# Antibody Fv replacements against a Methylobacteriaceae histidine kinase

Target, a histidine kinase from Methylobacteriaceae (possibly one domain): MTAHEIVDLNRARAALARQCHAITKRMGAIDLAPVSMAEDLTRILLAIEAVDRALVVAGHPYLPPELQAGT

Starting Fv, numbered sequentially along each chain: VH: QVQLQQSGPGLVKPSGTLSLTCAVSGASISSGYWWSWVRQSPGRGLEWIGGILPGVNTKYSPSLKSRVTMSVDQPKNQFSLHLTSVTAADTAVYYCARMGYNYGYWGQGTLVTVSS VL: DIQLTQSPSSLSVSVGDRVTITCRASQADDVIIAWYQQKPGKAPKLLLYAADELASGVPSRFSGSGSGTDFTLTISSLQPEDFATYYCQHVHKDFFFGGGTKVEIK

Here is the predicted structure of the unmutated complex.
């Protein structure tokens, strides 16, 4: 895996995390979530899993920013 | 909370072997990370000695490759450094670390002095 | 193996100064650059990753940039806690460091 691919995957992972957060926050604010919103969340979570798996293979497992504070 | 705790002797005789161990808590050593050793001679810069990606790859600095061995003990969740045929030039603070794209967790550092 | 050349090796500066440190990579392709800060007796602390991204908890006065083989760390207005040694590091296939830049009080 090239340096460009690692950078792109990390940036994509951060963008997916932000989208996941926005959707889960919105779902928590409504009484009954539409099925379409649950389907969107599922697609995002699958994409996150695929990106995380690729980064593990590359030797650069994703670490959320909140867990980086220990260094 | 991931912690890297170093152990090993701080004094080594010339021509002997420098041996250090890094115990990892709060994460599995087999979780796909690079586990590295870095040293810093007194008043000098950081020198990456090498690292292990467990089950995948091991890389050593070319300047030390002939004298260095690194290993992983998965049951103990530890990784180790061995540097043979040491001289006074190997006197340094040695760090273990987990390094990656946007993180670096470091052990506390161990001063190893090579002296007769 | 990539070689990183930092310049200058040391700086004598005052609080409030703008500080620029450079790191030159031995190749233009396939590099990822991080920056570390180290104070005496302490382990290094990650400041920047991927050339220009701030690590968690790092003040916004720190910034980074890169073009081709040339990468820079900038401190917009130096604070008393910023007197330290700074290292660039390659973070792809190997983890070699630059020679370091000591930033000290004038």
């Amino acid at each position: 895996m090239t340096a460009h691919e690692i950078v792109d995957l990390n940036r994509a992972r951060a963008a997916l995390a932000r989208q996941c957060h926005a959707i889960t926050k919105r779902m928590g604010a409504i009484d009954l979530a539409p099925v379409s919103m649950a389907e969107d969340l599922t697609r995002i979570l699958l994409a996150i899993e695929a990106v995380d798996r690729a980064l593990v293979v590359a030797g650069h497992p994703y670490l959320p920013p909140e867990l980086q504070a220990g260094t | 909370q991931v912690q890297l705790q170093q152990s090993g002797p701080g004094l080594v005789k010339p021509s002997g072997t420098l041996s250090l161990t890094c115990a990892v808590s709060g994460a599995s050593i087999s979780s796909g990370y690079w586990w590295s050793w870095v040293r810093q001679s007194p008043g000098r810069g950081l020198e990456w000695i090498g690292g292990i990606l467990p089950g995948v790859n091991t890389k050593y600095s070319p300047s030390l490759k002939s004298r260095v061995t690194m290993s992983v003990d998965q049951p103990k969740n530890q990784f180790s450094l061995h540097l043979t045929s040491v001289t006074a030039a190997d006197t340094a603070v040695y760090y273990c670390a987990r390094m990656g794209y946007n993180y670096g967790y470091w052990g506390q550092g161990t001063l190893v002095t090579v002296s007769s | 193996d990539i070689q990183l050349t930092q310049s200058p090796s040391s700086l004598s500066v005052s609080v409030g100064d703008r500080v620029t440190i450079t790191c030159r990579a031995s190749q233009a392709d396939d590099v990822i650059i991080a920056w570390y800060q180290q104070k005496p007796g302490k382990a290094p602390k990650l400041l920047l990753y991927a050339a220009d991204e701030l690590a968690s908890g790092v003040p916004s006065r720190f910034s980074g940039s890169g073009s081709g083989t040339d990468f820079t760390l900038t401190i917009s207005s130096l604070q008393p806690e910023d007197f330290a040694t700074y290292y660039c590091q390659h973070v792809h296939k190997d983890f070699f460091f630059g020679g370091g830049t000591k930033v000290e009080i004038k």

All structures and binding outcomes here were predicted by computer, not measured.

## Trial 1: heavy Gly100Lys

Heavy Gly100 in CDR-H3, which only grazed target His60, became lysine. According to the prediction, this made the binder worse at holding the target. The variant had no reliable pose, but a long, charged side chain may have been hard to accommodate there. The starting Fv remained the working design.

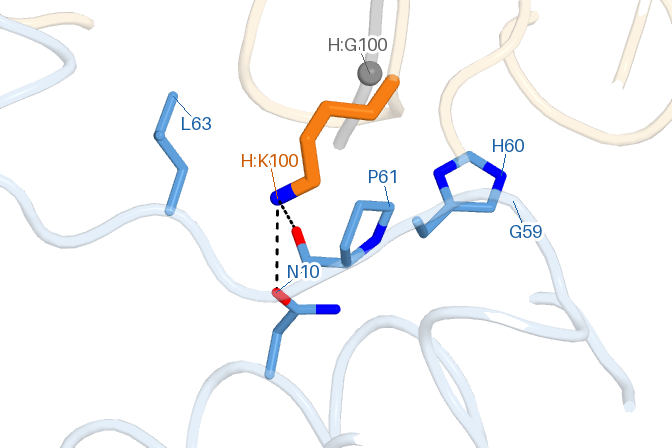
Heavy Gly100Lys, with the old residue in gray, the new in orange, and target Asn10, Gly59, His60, Pro61 and Leu63 in blue. In every panel, a dashed line is a polar contact in that particular model; the description keeps to bonds found in a majority of the models.

## Trial 2: heavy Tyr103Trp

Heavy Tyr103 in CDR-H3 hydrogen-bonded to the backbone of target Pro61 and rested against Leu63. After its replacement with tryptophan, the binder was predicted to bind about as before. The larger ring covered target His60, Pro61 and Leu63 but lacked the hydrogen bond, so gain and loss may have cancelled. Tyrosine stayed.

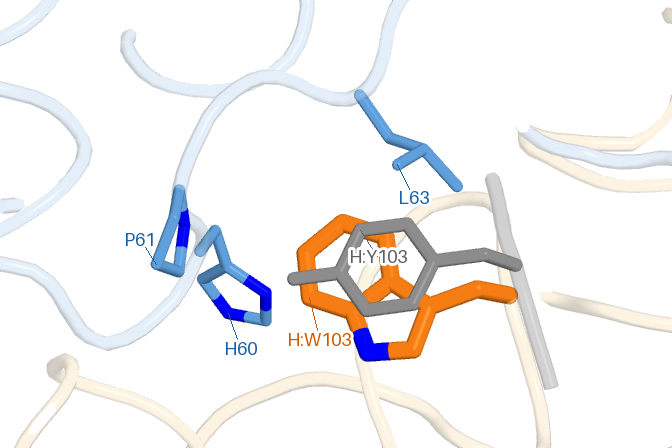
Heavy Tyr103Trp beside target His60, Pro61 and Leu63.

## Trial 3: heavy Gly32Tyr and Asn102Asp, light Val31Thr

All three original residues made only glancing contact: heavy Gly32 with target Val56, Gly59 and Pro61, heavy Asn102 with target Leu63 and Gln68, and light Val31 with target Ala3. For this variant, predicted binding strength shrank. No dependable pose emerged to explain why, and the set was dropped.

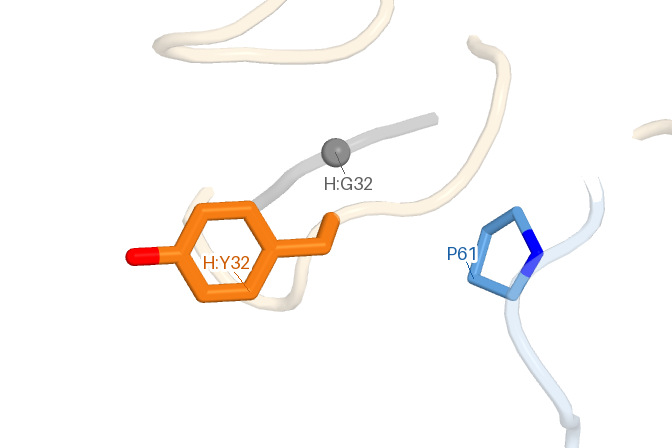
Heavy Gly32Tyr beside target Pro61.

## Trial 4: light Asp30Tyr

Light Asp30 in CDR-L1 hydrogen-bonded to the backbone of target Ala3. With tyrosine there, the computed binding outlook was positive. The ring lay along target Ala3, His4 and Val7, and covering this helical surface may have outweighed the lost bond. Elsewhere, light His92 gained a backbone hydrogen bond to target His60, while heavy Tyr101 stopped packing against that residue. The replacement entered the working design.

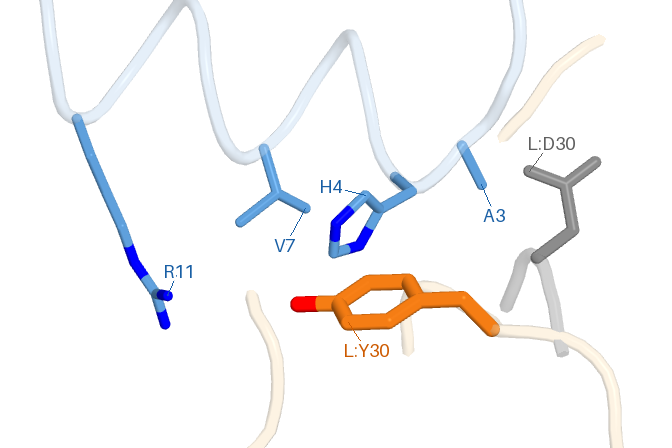
Light Asp30Tyr near target Ala3, His4, Val7 and Arg11, with the old binder laid onto the new pose.

## Trial 5: heavy Tyr33Asn

Heavy Tyr33 in CDR-H1 sat against target Pro61. According to the prediction, asparagine there made the binder far worse at holding the target. The variant could not be placed reliably and was discarded. Aromatic rings pack well against proline, and a small polar amide probably could not supply that surface.

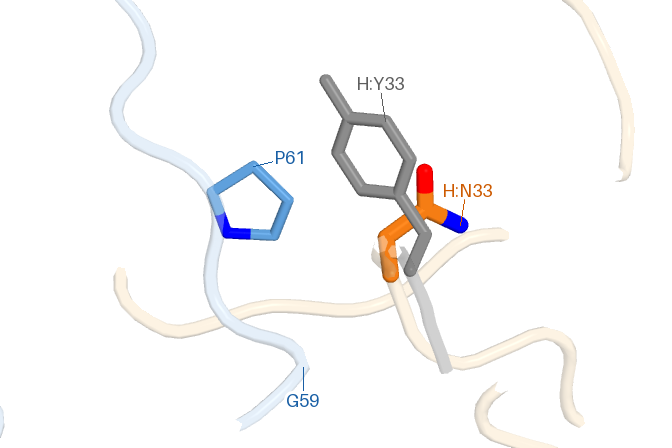
Heavy Tyr33Asn laid onto the earlier pose, near target Gly59 and Pro61.

## Trial 6: heavy Tyr33His, Leu53Ser and Tyr101Lys

Heavy Tyr33 touched target Pro61, and heavy Leu53 in CDR-H2 touched target Gly59. Heavy Tyr101 in CDR-H3 met target Val7 and Asn10, with a backbone hydrogen bond to His60. After the three replacements, the binder was predicted to bind more loosely. Its pose was uncertain. Making three packing residues more polar plausibly cost nonpolar contact, though their effects could not be separated. None was kept.

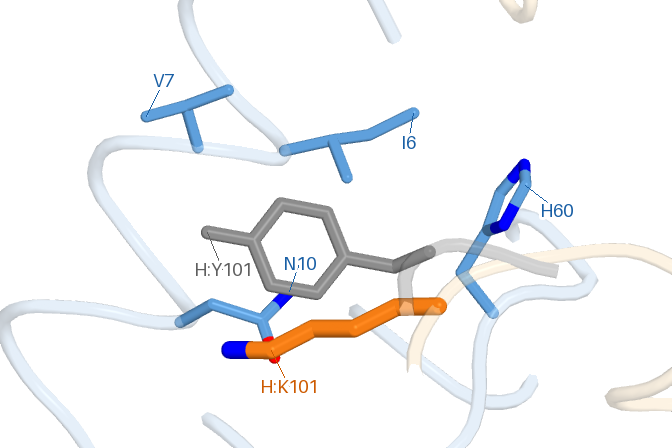
Heavy Tyr101Lys laid onto the earlier pose, near target Ile6, Val7, Asn10 and His60.

## Trial 7: heavy Tyr33Phe

Heavy Tyr33, still against target Pro61, lost its hydroxyl. For the Tyr33Phe variant, predicted binding strength grew. Phenylalanine reached both target Pro61 and Leu63, and heavy Tyr103 recovered its hydrogen bond to the target Pro61 backbone. A wholly nonpolar ring apparently suited this hydrophobic patch, and it was carried forward.

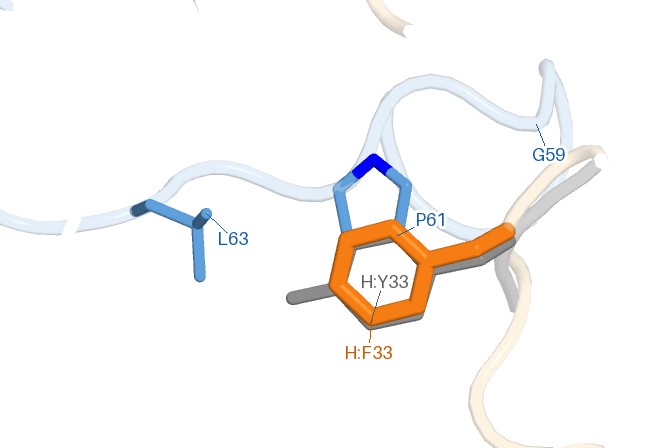
Heavy Tyr33Phe beside target Gly59, Pro61 and Leu63.

## Trial 8: heavy Gly104Ser, light Tyr30Asp and His92Tyr

Heavy Gly104 had no consistent contact, and light Tyr30 covered target Ala3, His4 and Val7. Light His92 in CDR-L3 lay against target Thr2 and Ala3, with hydrogen bonds to Met1 and His60. The combination's modelled binding outlook was positive.

Light Tyr92 preserved those contacts and added target Ile6, light Asp30 restored its bond to the target Ala3 backbone, and heavy Ser104 brushed target Gly70. The larger ring at light 92 may have helped, but no replacement was isolated. All three joined the working design, undoing trial 4.

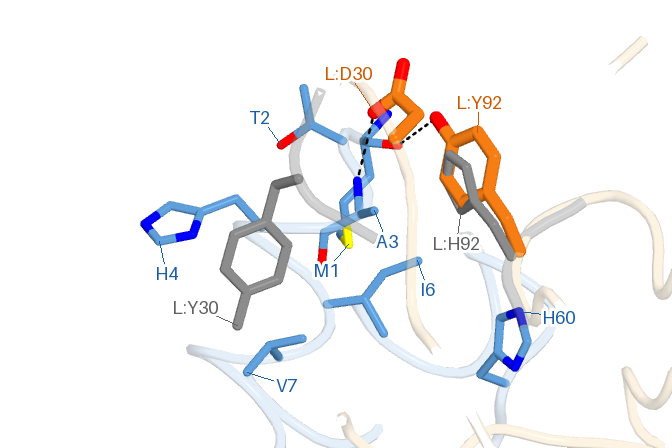
Light His92Tyr and Tyr30Asp with target Met1 to His4, Ile6, Val7 and His60.

## Trial 9: heavy Gly32Arg, light Val31Ile and Tyr92Phe

Heavy Gly32 skimmed target Val56 and Gly59 to Pro61, and light Val31 grazed target Ala3. Light Tyr92 held target Met1, Thr2, Ala3, Ile6 and His60. According to the prediction, these replacements made the binder far worse at holding the target.

Heavy Arg32 leaned on target Val56, light Ile31 stayed peripheral, and light Phe92 lost the target Met1 bond and Ile6 contact. Heavy Tyr101 also lost its packing with target Val7 and its bond to His60. New contacts from heavy Trp34, Leu53 and Asn102 apparently did not compensate, and the working design stood.

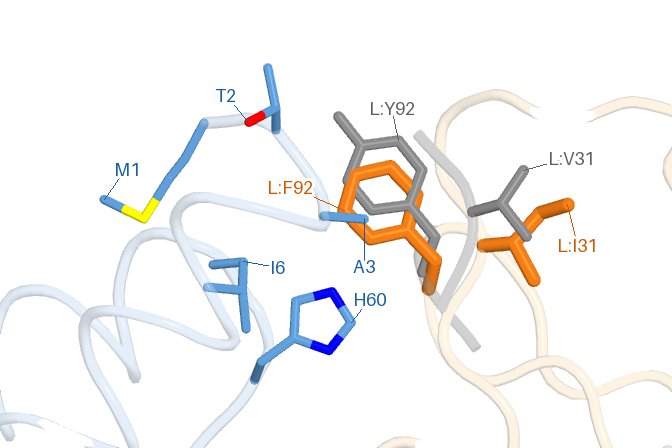
Light Tyr92Phe and Val31Ile with target Met1, Thr2, Ala3, Ile6 and His60.

## Trial 10: heavy Phe33Tyr and Tyr101Phe, light Tyr92Phe

Heavy Phe33, on target Pro61 and Leu63, gained a hydroxyl. Heavy Tyr101 and light Tyr92, both bridging the target's first helix and His60, each lost one. After these replacements, the binder was expected to bind much more loosely.

Heavy Tyr33 no longer reached target Leu63, and light Phe92 again lacked the bond to target Met1, whereas heavy Phe101 kept its contacts. Heavy Asn102 lost a hydrogen bond to target Gln68. The losses seemingly outweighed a new salt bridge from light Glu53 to target Arg11. Nothing was retained.

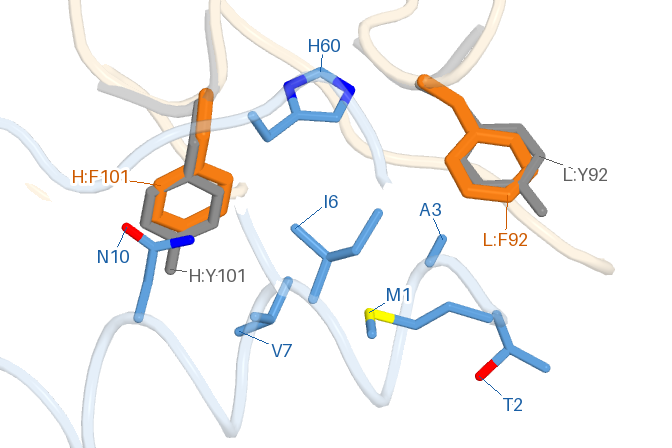
Light Tyr92Phe and heavy Tyr101Phe with target Met1 to Ala3, Ile6, Val7, Asn10 and His60.

## Trial 11: light Ala55Leu

Light Ala55 in CDR-L2 made no lasting target contact. With leucine there, the predicted binding outlook was neutral. The longer side chain reached target Gln68 and Ala69, perhaps too peripheral a contact to matter alone. Alanine remained in the working design.

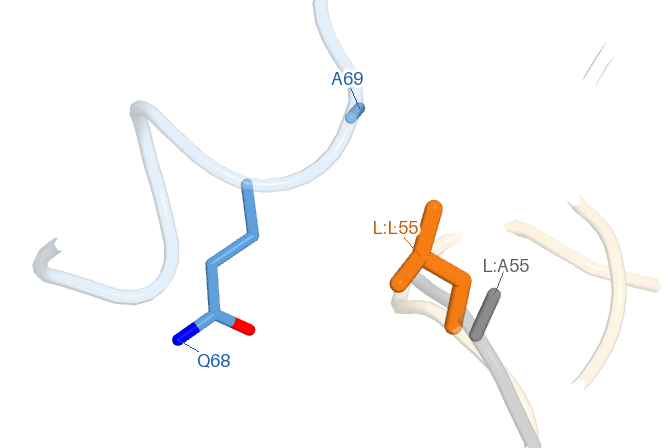
Light Ala55Leu beside target Gln68 and Ala69.

## Trial 12: heavy Tyr105Leu, light Val31Leu and Ala55Leu

Heavy Tyr105 in CDR-H3 hydrogen-bonded to the backbones of target Leu67 and Ala69 and lay against Ala69 and Gly70. Light Val31 grazed target Ala3, and light Ala55 had no stable partner. For the triple-leucine variant, predicted binding strength grew.

Heavy Leu105 kept only target Gly70, light Leu55 met target Gln68 and Ala69, and light Leu31 remained marginal. Heavy Tyr101 and Tyr103 gained packing with target Ile6 and Pro61, respectively. Since light Ala55Leu alone had been neutral, the gain probably required at least one other replacement, perhaps by letting the central tyrosines settle closer. All three were adopted.

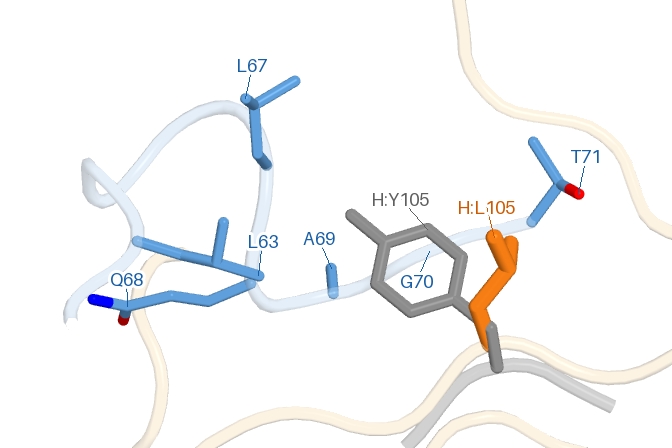
Heavy Tyr105Leu with target Leu63 and Leu67 to Thr71.

## Trial 13: heavy Tyr101Ser and Leu105Tyr, light Val91Leu

Heavy Tyr101 spanned target Ile6, Val7, Asn10 and His60. Heavy Leu105 touched target Gly70, and light Val91 brushed target His60. According to the prediction, the replacements left the binder far worse at holding the target.

The pose shifted, with heavy Ser101 and light Leu91 making only faint contact, and heavy Trp34 and Leu53 leaving target Gly59. Heavy Tyr105 and Asn102 found new contacts along the target's tail, but these probably could not offset losing the central ring. The set was rejected.

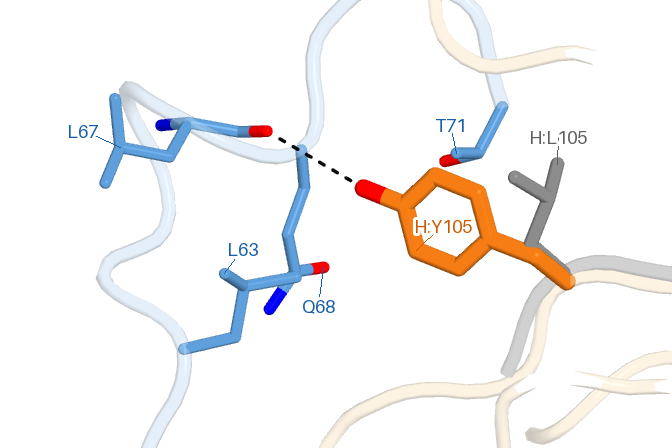
Heavy Leu105Tyr near target Leu63, Leu67, Gln68 and Thr71, with the old binder laid onto the new pose.

## Trial 14: heavy Phe33Val, Arg98Asp and Asn102Asp

Heavy Phe33 covered target Pro61 and Leu63, while heavy Arg98 and Asn102 just reached target Leu63 and Gln68, respectively. After the replacements, the binder was predicted to bind far more loosely. No trustworthy pose resulted; either the missing ring or the added negative charge in CDR-H3 could have contributed. The working design was unchanged.

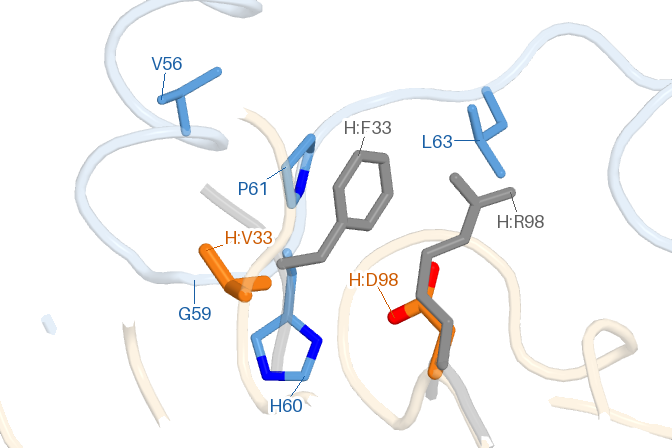
Heavy Phe33Val and Arg98Asp laid onto the earlier pose, near target Val56, Gly59 to Pro61 and Leu63.

## Trial 15: heavy Tyr103Lys, light Leu55Met and Tyr92Leu

Heavy Tyr103 engaged target Pro61, Leu63 and Gln68, light Leu55 met target Gln68 and Ala69, and light Tyr92 linked the target's N-terminus to His60. For this variant, predicted binding strength shrank sharply. Its contacts could not be assigned with confidence, but removing two hydrogen-bonding rings was a plausible cause. It was not carried forward.

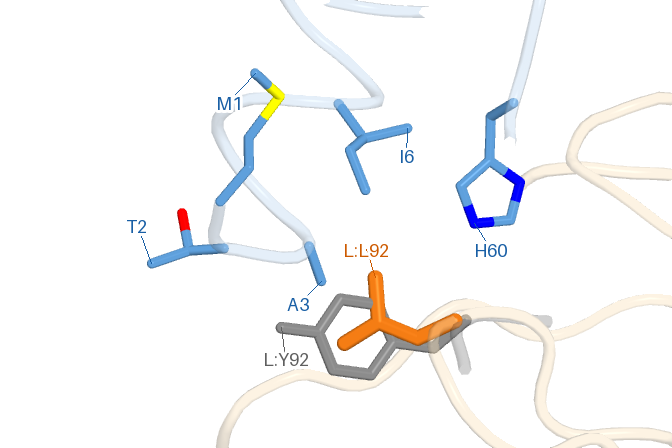
Light Tyr92Leu with target Met1, Thr2, Ala3, Ile6 and His60.

## The resulting design

The best design came from trial 12: VH: QVQLQQSGPGLVKPSGTLSLTCAVSGASISSGFWWSWVRQSPGRGLEWIGGILPGVNTKYSPSLKSRVTMSVDQPKNQFSLHLTSVTAADTAVYYCARMGYNYSLWGQGTLVTVSS VL: DIQLTQSPSSLSVSVGDRVTITCRASQADDLIIAWYQQKPGKAPKLLLYAADELLSGVPSRFSGSGSGTDFTLTISSLQPEDFATYYCQHVYKDFFFGGGTKVEIK

It carried heavy Tyr33Phe, Gly104Ser and Tyr105Leu with light Val31Leu, Ala55Leu and His92Tyr. Its interface was confidently modelled, and its predicted binding was far better than the starting Fv's.

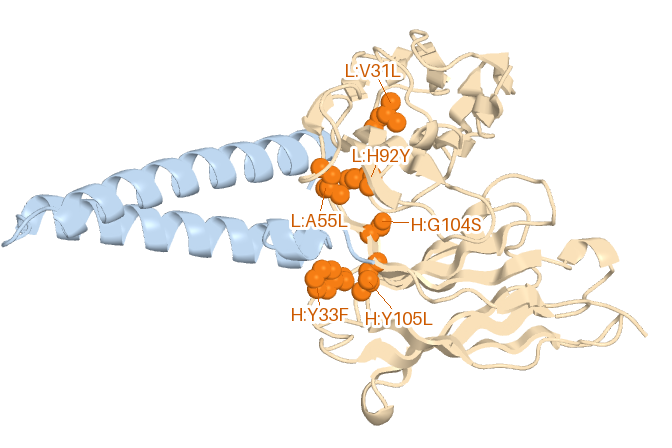
The final complex, with the target in pale blue, the binder in pale orange and the changed side chains as orange spheres.

## What the predictions favored

The predictions favored aromatic residues across the target's first helix and its Gly59 to Leu63 loop. The clearest case was heavy 33, where phenylalanine beat tyrosine and asparagine fared far worse. Heavy 103 accepted tyrosine or tryptophan. Tyrosine appeared preferred at heavy 101 and light 92, though only combined replacements tested them.

Around this core, heavy Trp34 and Leu53 covered target Gly59, light Ile32 lay on the first helix, and light Phe95 met target His60. Light 30 served as either a packing tyrosine or a backbone-bonding aspartate, and leucines at heavy 105 and light 55 suited the target's tail in combination.

The predictions disfavored trading central rings for small, aliphatic or charged side chains, and every variant that introduced a charged residue into CDR-H3. Sets that enlarged heavy Gly32 or removed the light Tyr92 hydroxyl also fared poorly, although neither change was tried alone.